A helical minibinder against a Serinicoccus WXG100 protein

The target is a WXG100 family type VII secretion target from an unclassified Serinicoccus, possibly one domain of a longer protein. Its site is a long, mostly helical surface that mixes nonpolar and charged side chains and includes a tryptophan-bearing loop. All structures and binding outcomes here are computed, and none is measured.

Target sequence: MAEDDEPETFTNFYRQDIDDAERDMGEIASEMAALLDGVRRALDNGAWVSSSADDFAAALSDNQRRLRTGPDLSLSEIRGEQGPAHPHQIEKEHRDYGWGR

The starting binder has 71 residues, with two helices lying along the site: WRREAKALRKALRFLAKMAAEDPGAAALARLLYEVIEAFEEKREKYRKVRRKLRRLARGDDDEDDEDEDDD

This is the structural model for those sequences.
């Protein structure tokens, strides 16, 4: 009867969504960090020799740098949400409880 | 990433123009084409995750706010 008055806990769907976002964004970040490396290596190895190759390579380097920033910053935001404020199991009184319910 | 997507496609067009005279440019163009396809796939995933993060940061499950108008 009253012996089971311990607070019940429930799945924290907010934390699940955060964890899913980390997985997805981590995959994106990894691929974007290396996205143009193959093209740059081919250029460095002389696959194409042209008076335009330096400008082409510089544009690729700039583009690759820009591609990496967004995913990396997003991962920092996600990791900030994976602290003790958003545990995997929560009580009804927890702010996260209403998420996904 | 709109700017970055446009720059990648411009680079591909430039290489494709050179490919008629240079097998190295042709090989590089094929490589860059594959890279652009991978980029577009991840661009869609990136947008989806970013939208989710905005929703999560607001604590909005049912999009009570104007998600479309968030900058």
């Amino acid at each position: 009867m009253a012996e089971d008055d311990e607070p019940e806990t429930f799945t924290n769907f907010y934390r699940q969504d955060i964890d899913d976002a980390e997985r997805d964004m981590g995959e994106i970040a990894s691929e974007m960090a290396a996205l143009l490396d193959g093209v740059r290596r081919a250029l460095d190895n002389g696959a194409w020799v042209s008076s335009s190759a330096d400008d082409f390579a510089a544009a690729l380097s700039d583009n690759q740098r820009r591609l990496r920033t967004g995913p990396d910053l997003s991962l920092s935001e996600i990791r900030g949400e994976q602290g003790p404020a958003h545990p995997h199991q929560i009580e009804k009184e927890h702010r996260d409880y209403g998420w996904g319910r | 990433w709109r700017r970055e997507a446009k720059a990648l496609r411009k680079a591909l067009r430039f290489l494709a123009k050179m490919a008629a005279e240079d097998p190295g440019a042709a090989a590089l163009a094929r490589l860059l084409y594959e890279v652009i396809e991978a980029f577009e796939e991840k661009r869609e995933k990136y947008r989806k995750v970013r939208r989710k993060l905005r929703r999560l940061a607001r604590g909005d499950d049912d999009e009570d706010d104007e998600d479309e108008d968030d900058d």

Each design is compared with the parent sequence, the best one so far, and its mutations are kept only if it improves on that parent.

The first design, p.Lys45Val, changes a lysine in the binder's second helix that rests against target Ile28. The predicted binding outlook is negative. Valine still touches Ile28, so contacts alone do not explain the decline, though a β-branched residue may suit the helix less well.

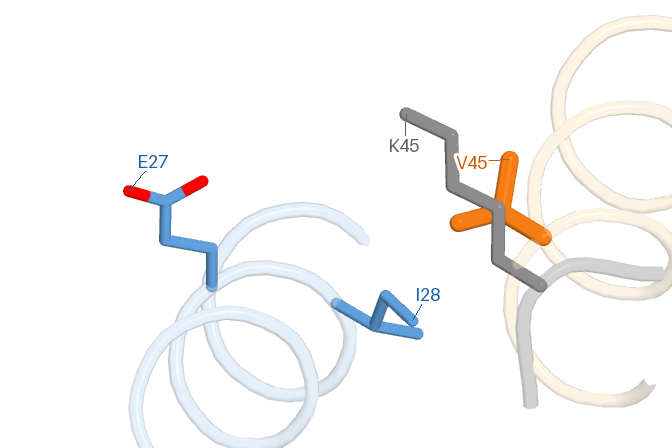
The p.Lys45Val mutation near target Glu27 and Ile28, with the old side chain gray, the new one orange and target residues blue. The close-ups each come from a single predicted structure, whose polar contacts are dashed; some don't hold up in repeat predictions, and the text doesn't count them.

In the first helix, p.Ala7Glu/p.Ala11Met replaces one alanine that grazes target Asn63 and another that contacts target Phe56. Under this variant, interaction with the target is expected to be essentially unaffected. The glutamate bonds to target Asn63 and Arg66, and the methionine extends to target Ala59 and Leu60. These gains may be offset because the glutamate nears the like-charged target Asp62 and binder Glu4 loses Asn63.

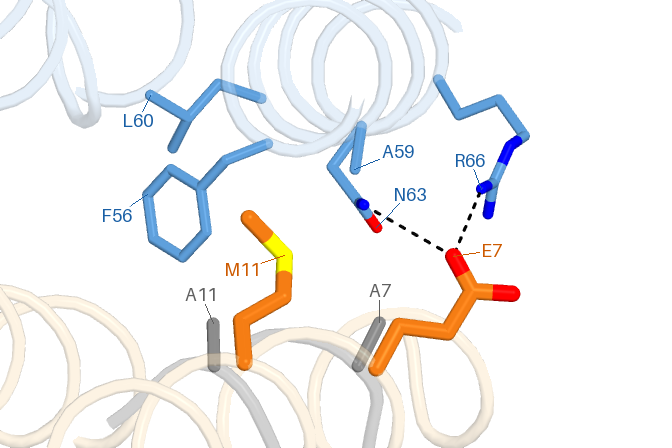
The p.Ala7Glu/p.Ala11Met mutations with target Phe56, Ala59, Leu60, Asn63 and Arg66.

The binder is next altered by p.Glu4Leu/p.Asp60Leu. Its Glu4 lies against target Asn63, Arg66 and Leu67 and hydrogen-bonds to Asn63 through the backbone, while its Asp60, in the tail, has no regular partner. The predicted grip is loosened. Leucine at position 4 gains target Leu36 but gives up Arg66 and the hydrogen bond, and the tail leucine only brushes target Glu81. Losing an acid beside Arg66 may be costly, but the two effects cannot be separated.

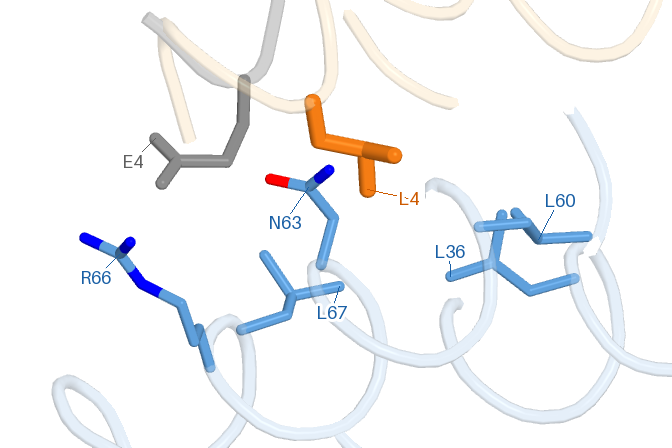
The p.Glu4Leu mutation with target Leu36, Asn63, Arg66 and Leu67.

In the second helix, p.Leu31Ile/p.Phe39Ala changes a leucine touching target Val39 and a phenylalanine seated among target Met32, Leu35 and Leu67. When the pair is introduced, the modelled complex is weaker. Isoleucine retains Val39, whereas alanine hardly reaches Met32 and Leu35 and misses Leu67. Removing the ring probably leaves this nonpolar patch underfilled.

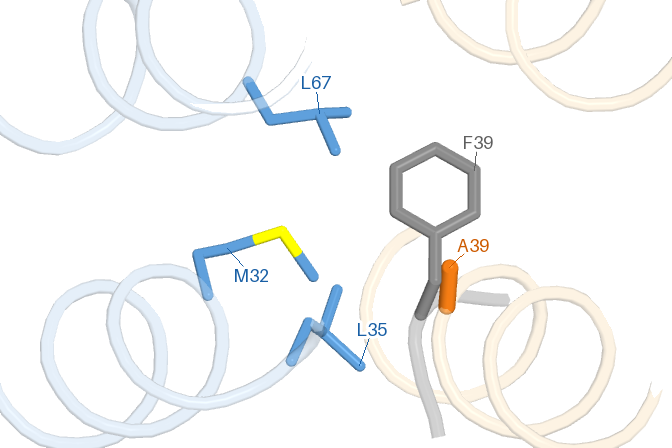
The p.Phe39Ala mutation with target Met32, Leu35 and Leu67.

Farther along, p.Tyr46Met/p.Leu53Met replaces a tyrosine spanning target Met25, Ile28, Gly70 and Pro71, and a leucine against target Ile78. The computed outlook is neutral. The first methionine keeps all the tyrosine's partners except Ile28, and the second adds target Ala21. Flexible nonpolar chains seem to be adequate substitutes here.

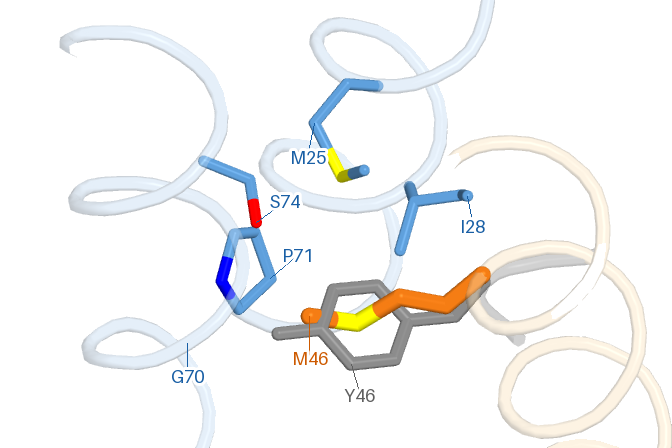
The p.Tyr46Met mutation with target Met25, Ile28, Gly70 and Pro71.

At the binder's N-terminus, p.Trp1His replaces a tryptophan lying on target Met32, Leu67 and Pro71. Under this variant, interaction is predicted to be favoured. Histidine keeps those partners and adds a hydrogen bond to the Leu67 backbone, while binder Met18 now meets target Trp48 and binder Lys42 meets target Leu35. The smaller ring may let the binder settle more closely. This design becomes the parent sequence.

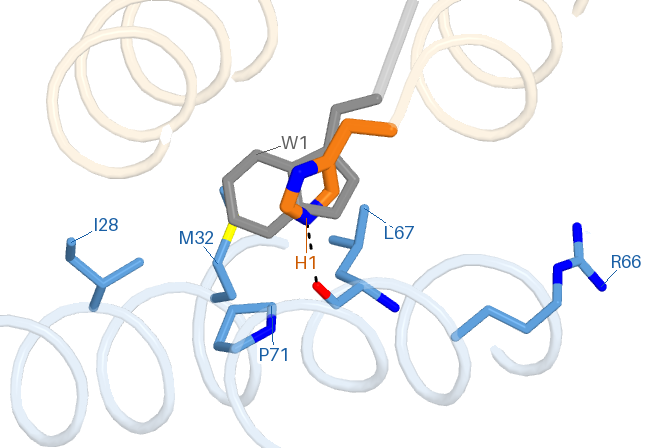
The p.Trp1His mutation with target Met32, Leu67 and Pro71.

The new parent is altered by p.Leu53Met alone, at the leucine that contacts target Ile78. Its modelled grip stays about as it was. Methionine adds target Ser74 and Glu77, but nonpolar contact with these polar neighbours probably brings little reward.

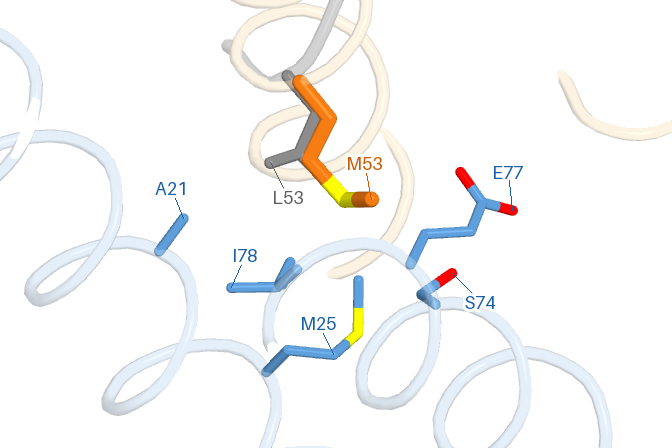
The p.Leu53Met mutation with target Ser74, Glu77 and Ile78.

The p.Asp60Met mutation revisits the tail aspartate, which has no lasting contact with the target. When it is introduced, the predicted complex is little different. Methionine finds target Tyr14, but a contact made from a presumably mobile tail may contribute little.

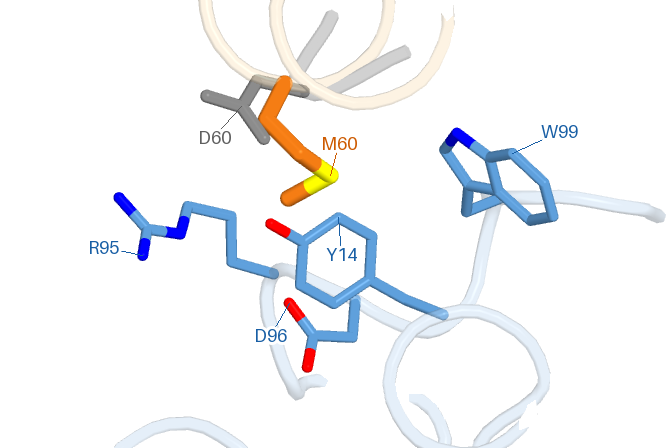
The p.Asp60Met mutation with target Tyr14 and Trp99.

With p.Tyr46Ala, the binder gives up the ring that covers target Met25, Ile28, Gly70 and Pro71. The predicted outlook is neutral. Alanine retains only Met25 and Ile28, and binder His1 loses its hydrogen bond and part of its packing. Meanwhile binder Leu8, Phe14 and Asp22 gain target Leu67, Phe56 and Trp48, respectively. This rearrangement may compensate, and the tyrosine appears dispensable despite its broad footprint.

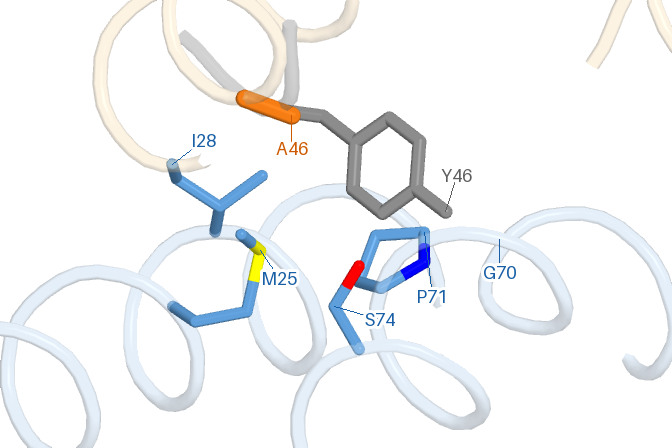
The p.Tyr46Ala mutation with target Met25, Ile28, Gly70 and Pro71.

The p.Leu28Asp/p.Arg50Met design changes both ends of the second helix. Binder Leu28 nestles among target Val39, Leu43 and Trp48, while binder Arg50 hydrogen-bonds to target Ser74 and forms a salt bridge with target Glu77. Under this variant, predicted interaction is strongly disfavoured. No reliable bound arrangement emerges, so new contacts cannot be assigned. Burying a carboxylate among nonpolar groups is a plausible cause, although the loss of the arginine may also matter.

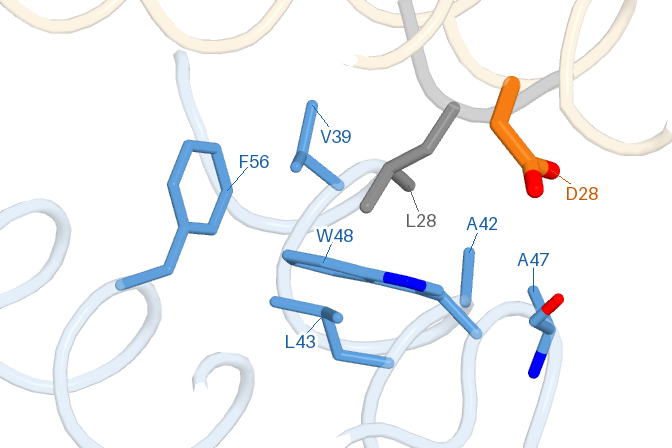
The p.Leu28Asp mutation, superimposed on the parent's pose, with target Val39, Leu43, Trp48 and Phe56.

The binder is then altered by p.His1Met/p.Ala7Glu. The histidine touches target Met32, Leu67 and Pro71 and bonds to the Leu67 backbone, and the alanine skims target Asn63. The computed grip is tightened. Methionine keeps only Met32 and Pro71, glutamate still just skims Asn63, and binder Glu4 and Leu8 lose that asparagine. Local contacts thus do not explain the gain, which may come from binder Phe14 and Leu32 settling onto target Phe56. Neither mutation can be credited alone, and both pass into the new parent sequence.

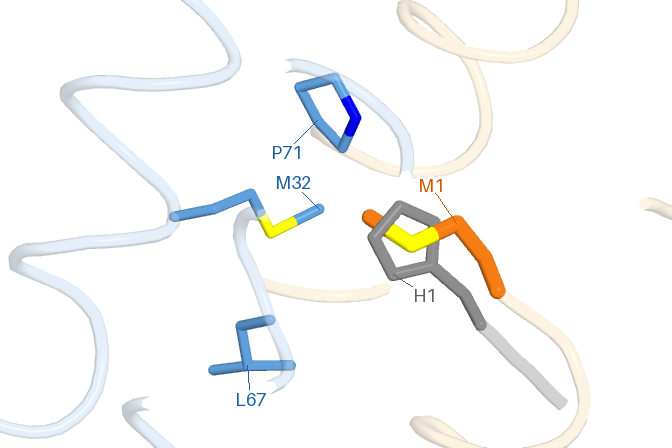
The p.His1Met mutation with target Met32, Leu67 and Pro71.

The p.Lys45Arg/p.Arg55Tyr design replaces the lysine on target Ile28 and an arginine in marginal contact with target Trp99. When these mutations are introduced, the modelled complex is about as tight as before. The new arginine keeps Ile28 and forms salt bridges with target Glu27 and Glu31, and the tyrosine rests on Trp99. These peripheral contacts may be too exposed to water to add much.

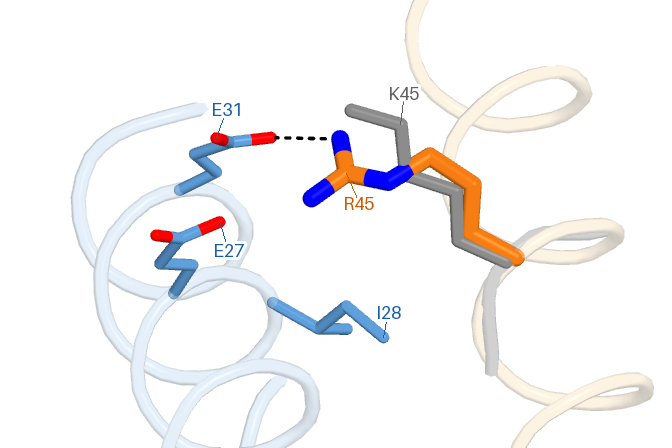
The p.Lys45Arg mutation with target Glu27, Ile28 and Glu31.

On its own, p.Lys45Arg exchanges the same Ile28-facing lysine for another long, basic residue. The predicted outlook is neutral. Arginine retains target Ile28 and pairs with target Glu31. Together with the valine result, this suggests that the position prefers a long basic chain but gains little from an extra ion pair.

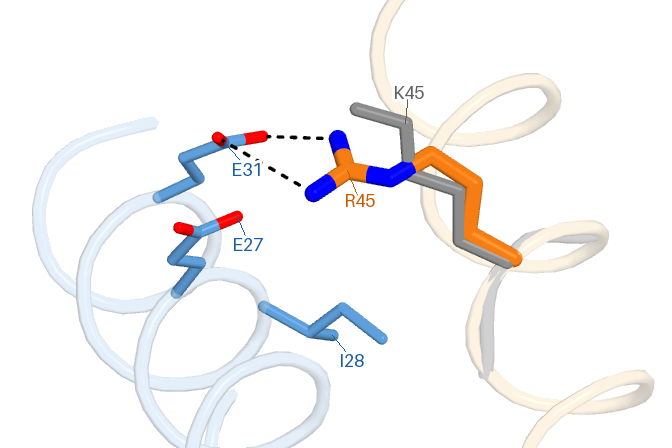
The p.Lys45Arg mutation alone, beside target Glu27, Ile28 and Glu31.

The p.Leu31Ile mutation now appears singly, at the leucine against target Val39. Under this variant, interaction is expected to be largely unaffected. Isoleucine makes the same contact. Although the parent has since changed, this points to p.Phe39Ala as the likely cause of the decline when the two were combined.

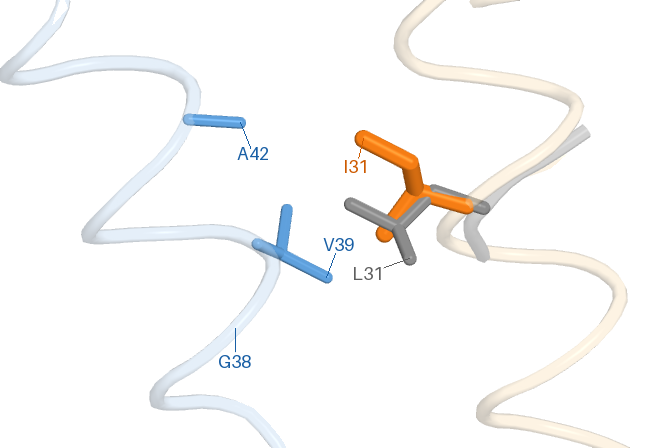
The p.Leu31Ile mutation with target Gly38, Val39 and Ala42.

Near the start of its second helix, the binder is altered by p.Ala25Gly, which removes a methyl group touching target Trp48. Its predicted grip is loosened. Glycine makes no persistent contact, and far away binder Met1 loses target Pro71 and binder Glu4 loses target Leu67. The methyl probably helps both to hold the indole ring and to stabilize the helix.

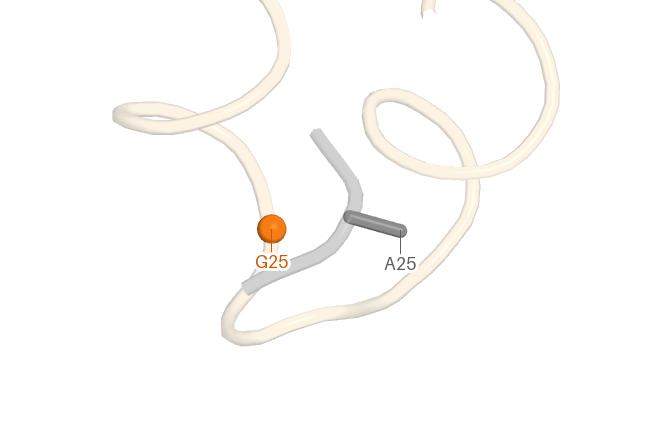
The p.Ala25Gly mutation, with the parent superimposed on the new pose and no target residue near enough to draw.

The p.Gly24Ile/p.Ala25Gln design enlarges that same alanine on target Trp48 and the preceding glycine, which lightly touches target Ala47 and Trp48. When the pair is introduced, the modelled complex is much weaker. Isoleucine meets Ala47 and glutamine meets Trp48, but binder Asp22 loses its hydrogen bond to Trp48, and binder Phe14 and Leu32 leave target Phe56. The added bulk may wedge the binder away from this loop.

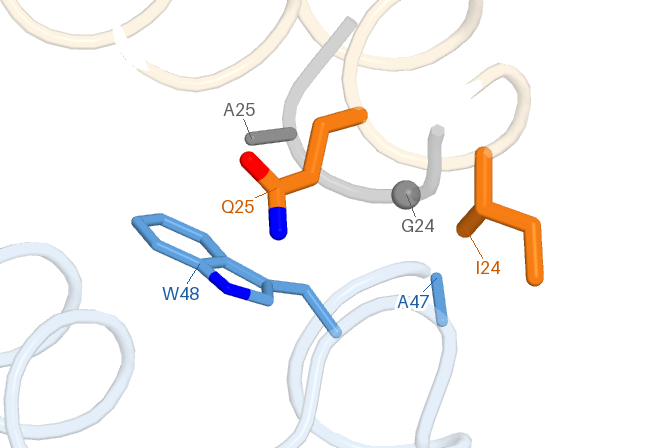
The p.Gly24Ile/p.Ala25Gln mutations with target Ala47 and Trp48.

In the first helix, p.Glu4Phe/p.Leu15Tyr replaces the glutamate against target Arg66 and Leu67 and a leucine bridging target Trp48 and Phe56. The computed outlook is strongly negative. Phenylalanine reaches target Leu36, Asn63 and Leu67 but not Arg66, and tyrosine keeps only Trp48. Binder Leu8, Phe14 and Met18 also lose nonpolar partners. The rings probably disturb the seating of the helix, though their separate shares are unknown.

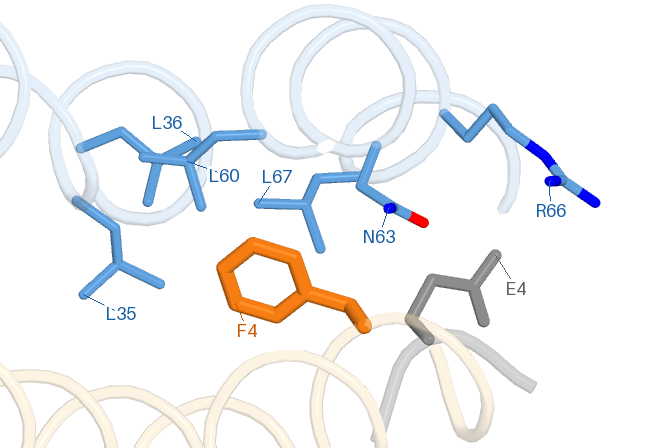
The p.Glu4Phe mutation with target Leu36, Asn63, Arg66 and Leu67.

The p.Leu8Asn/p.Lys45Arg design changes a leucine packed against target Leu36 and the lysine on target Ile28. Under this variant, predicted interaction is disfavoured. Asparagine touches target Leu67 instead of Leu36, while arginine again keeps Ile28 and pairs with target Glu31. Since p.Lys45Arg alone is neutral in this parent, the likely cause is the polar amide placed among leucines.

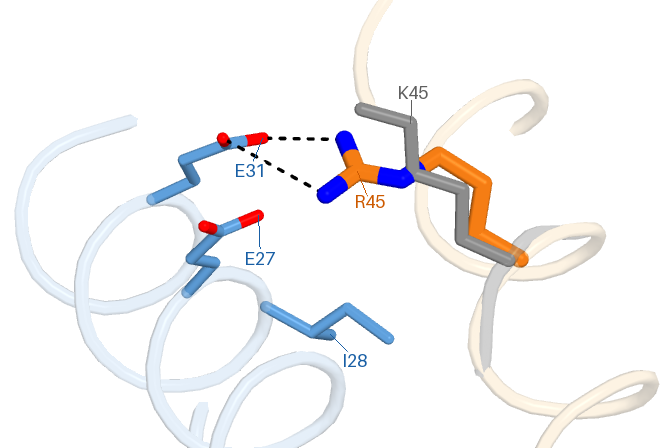
The p.Lys45Arg mutation of this pair with target Glu27, Ile28 and Glu31.

The binder is altered by p.Met1Leu/p.Gly24Ile, replacing the methionine on target Met32 and Pro71 and the glycine at the fringe of target Ala47 and Trp48. Its modelled grip is greatly loosened. Leucine keeps only Met32, isoleucine presses on Ala47 and Trp48, and binder Leu32 leaves target Phe56. Both designs containing p.Gly24Ile lose that Phe56 contact and decline sharply, which suggests crowding at the loop, although this mutation is never tested alone.

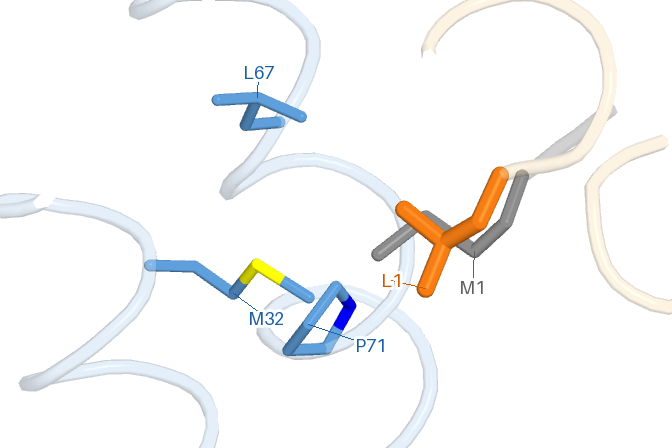
The p.Met1Leu mutation with target Met32, Leu67 and Pro71.

The best design overall is p.Trp1Met/p.Ala7Glu, reached by way of histidine at position 1. It is predicted to bind far better than the starting sequence, and its interface is modelled with confidence.

Final sequence: MRREAKELRKALRFLAKMAAEDPGAAALARLLYEVIEAFEEKREKYRKVRRKLRRLARGDDDEDDEDEDDD

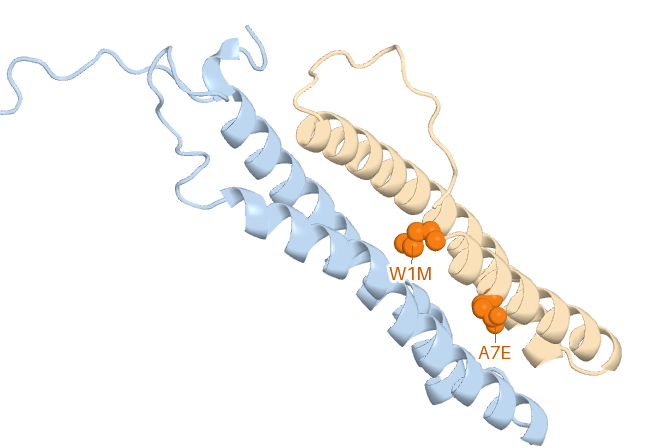
The whole final complex, with the target pale blue, the binder pale orange and side chains that differ from the start as orange spheres.

The predictions favour a binder that covers this target's nonpolar patches without crowding them. Around target Trp48 and Phe56, they favour hydrophobic residues such as binder Phe14, Leu15, Leu28 and Leu32, with small residues beside the loop: glycine at 24 and alanine at 25. Target Met32, Leu35 and Leu67 appear to need a large nonpolar group such as binder Phe39, and target Leu36 an aliphatic partner such as binder Leu8. At binder position 1, histidine, or methionine accompanied by Glu7, is preferred to tryptophan.

Along the edges, the predictions support keeping binder Glu4 beside target Arg66, lysine or arginine at binder position 45, and binder Arg50 opposite target Glu77, though the mutations at 4 and 50 are never isolated. Binder positions 31, 46, 53 and 60 tolerate change, and extra peripheral contacts bring no clear predicted benefit. The changes to avoid are polar or charged groups at binder positions 8 and 28, bulk at 24 and 25, paired aromatic rings at 4 and 15, and truncation at 25 or 39.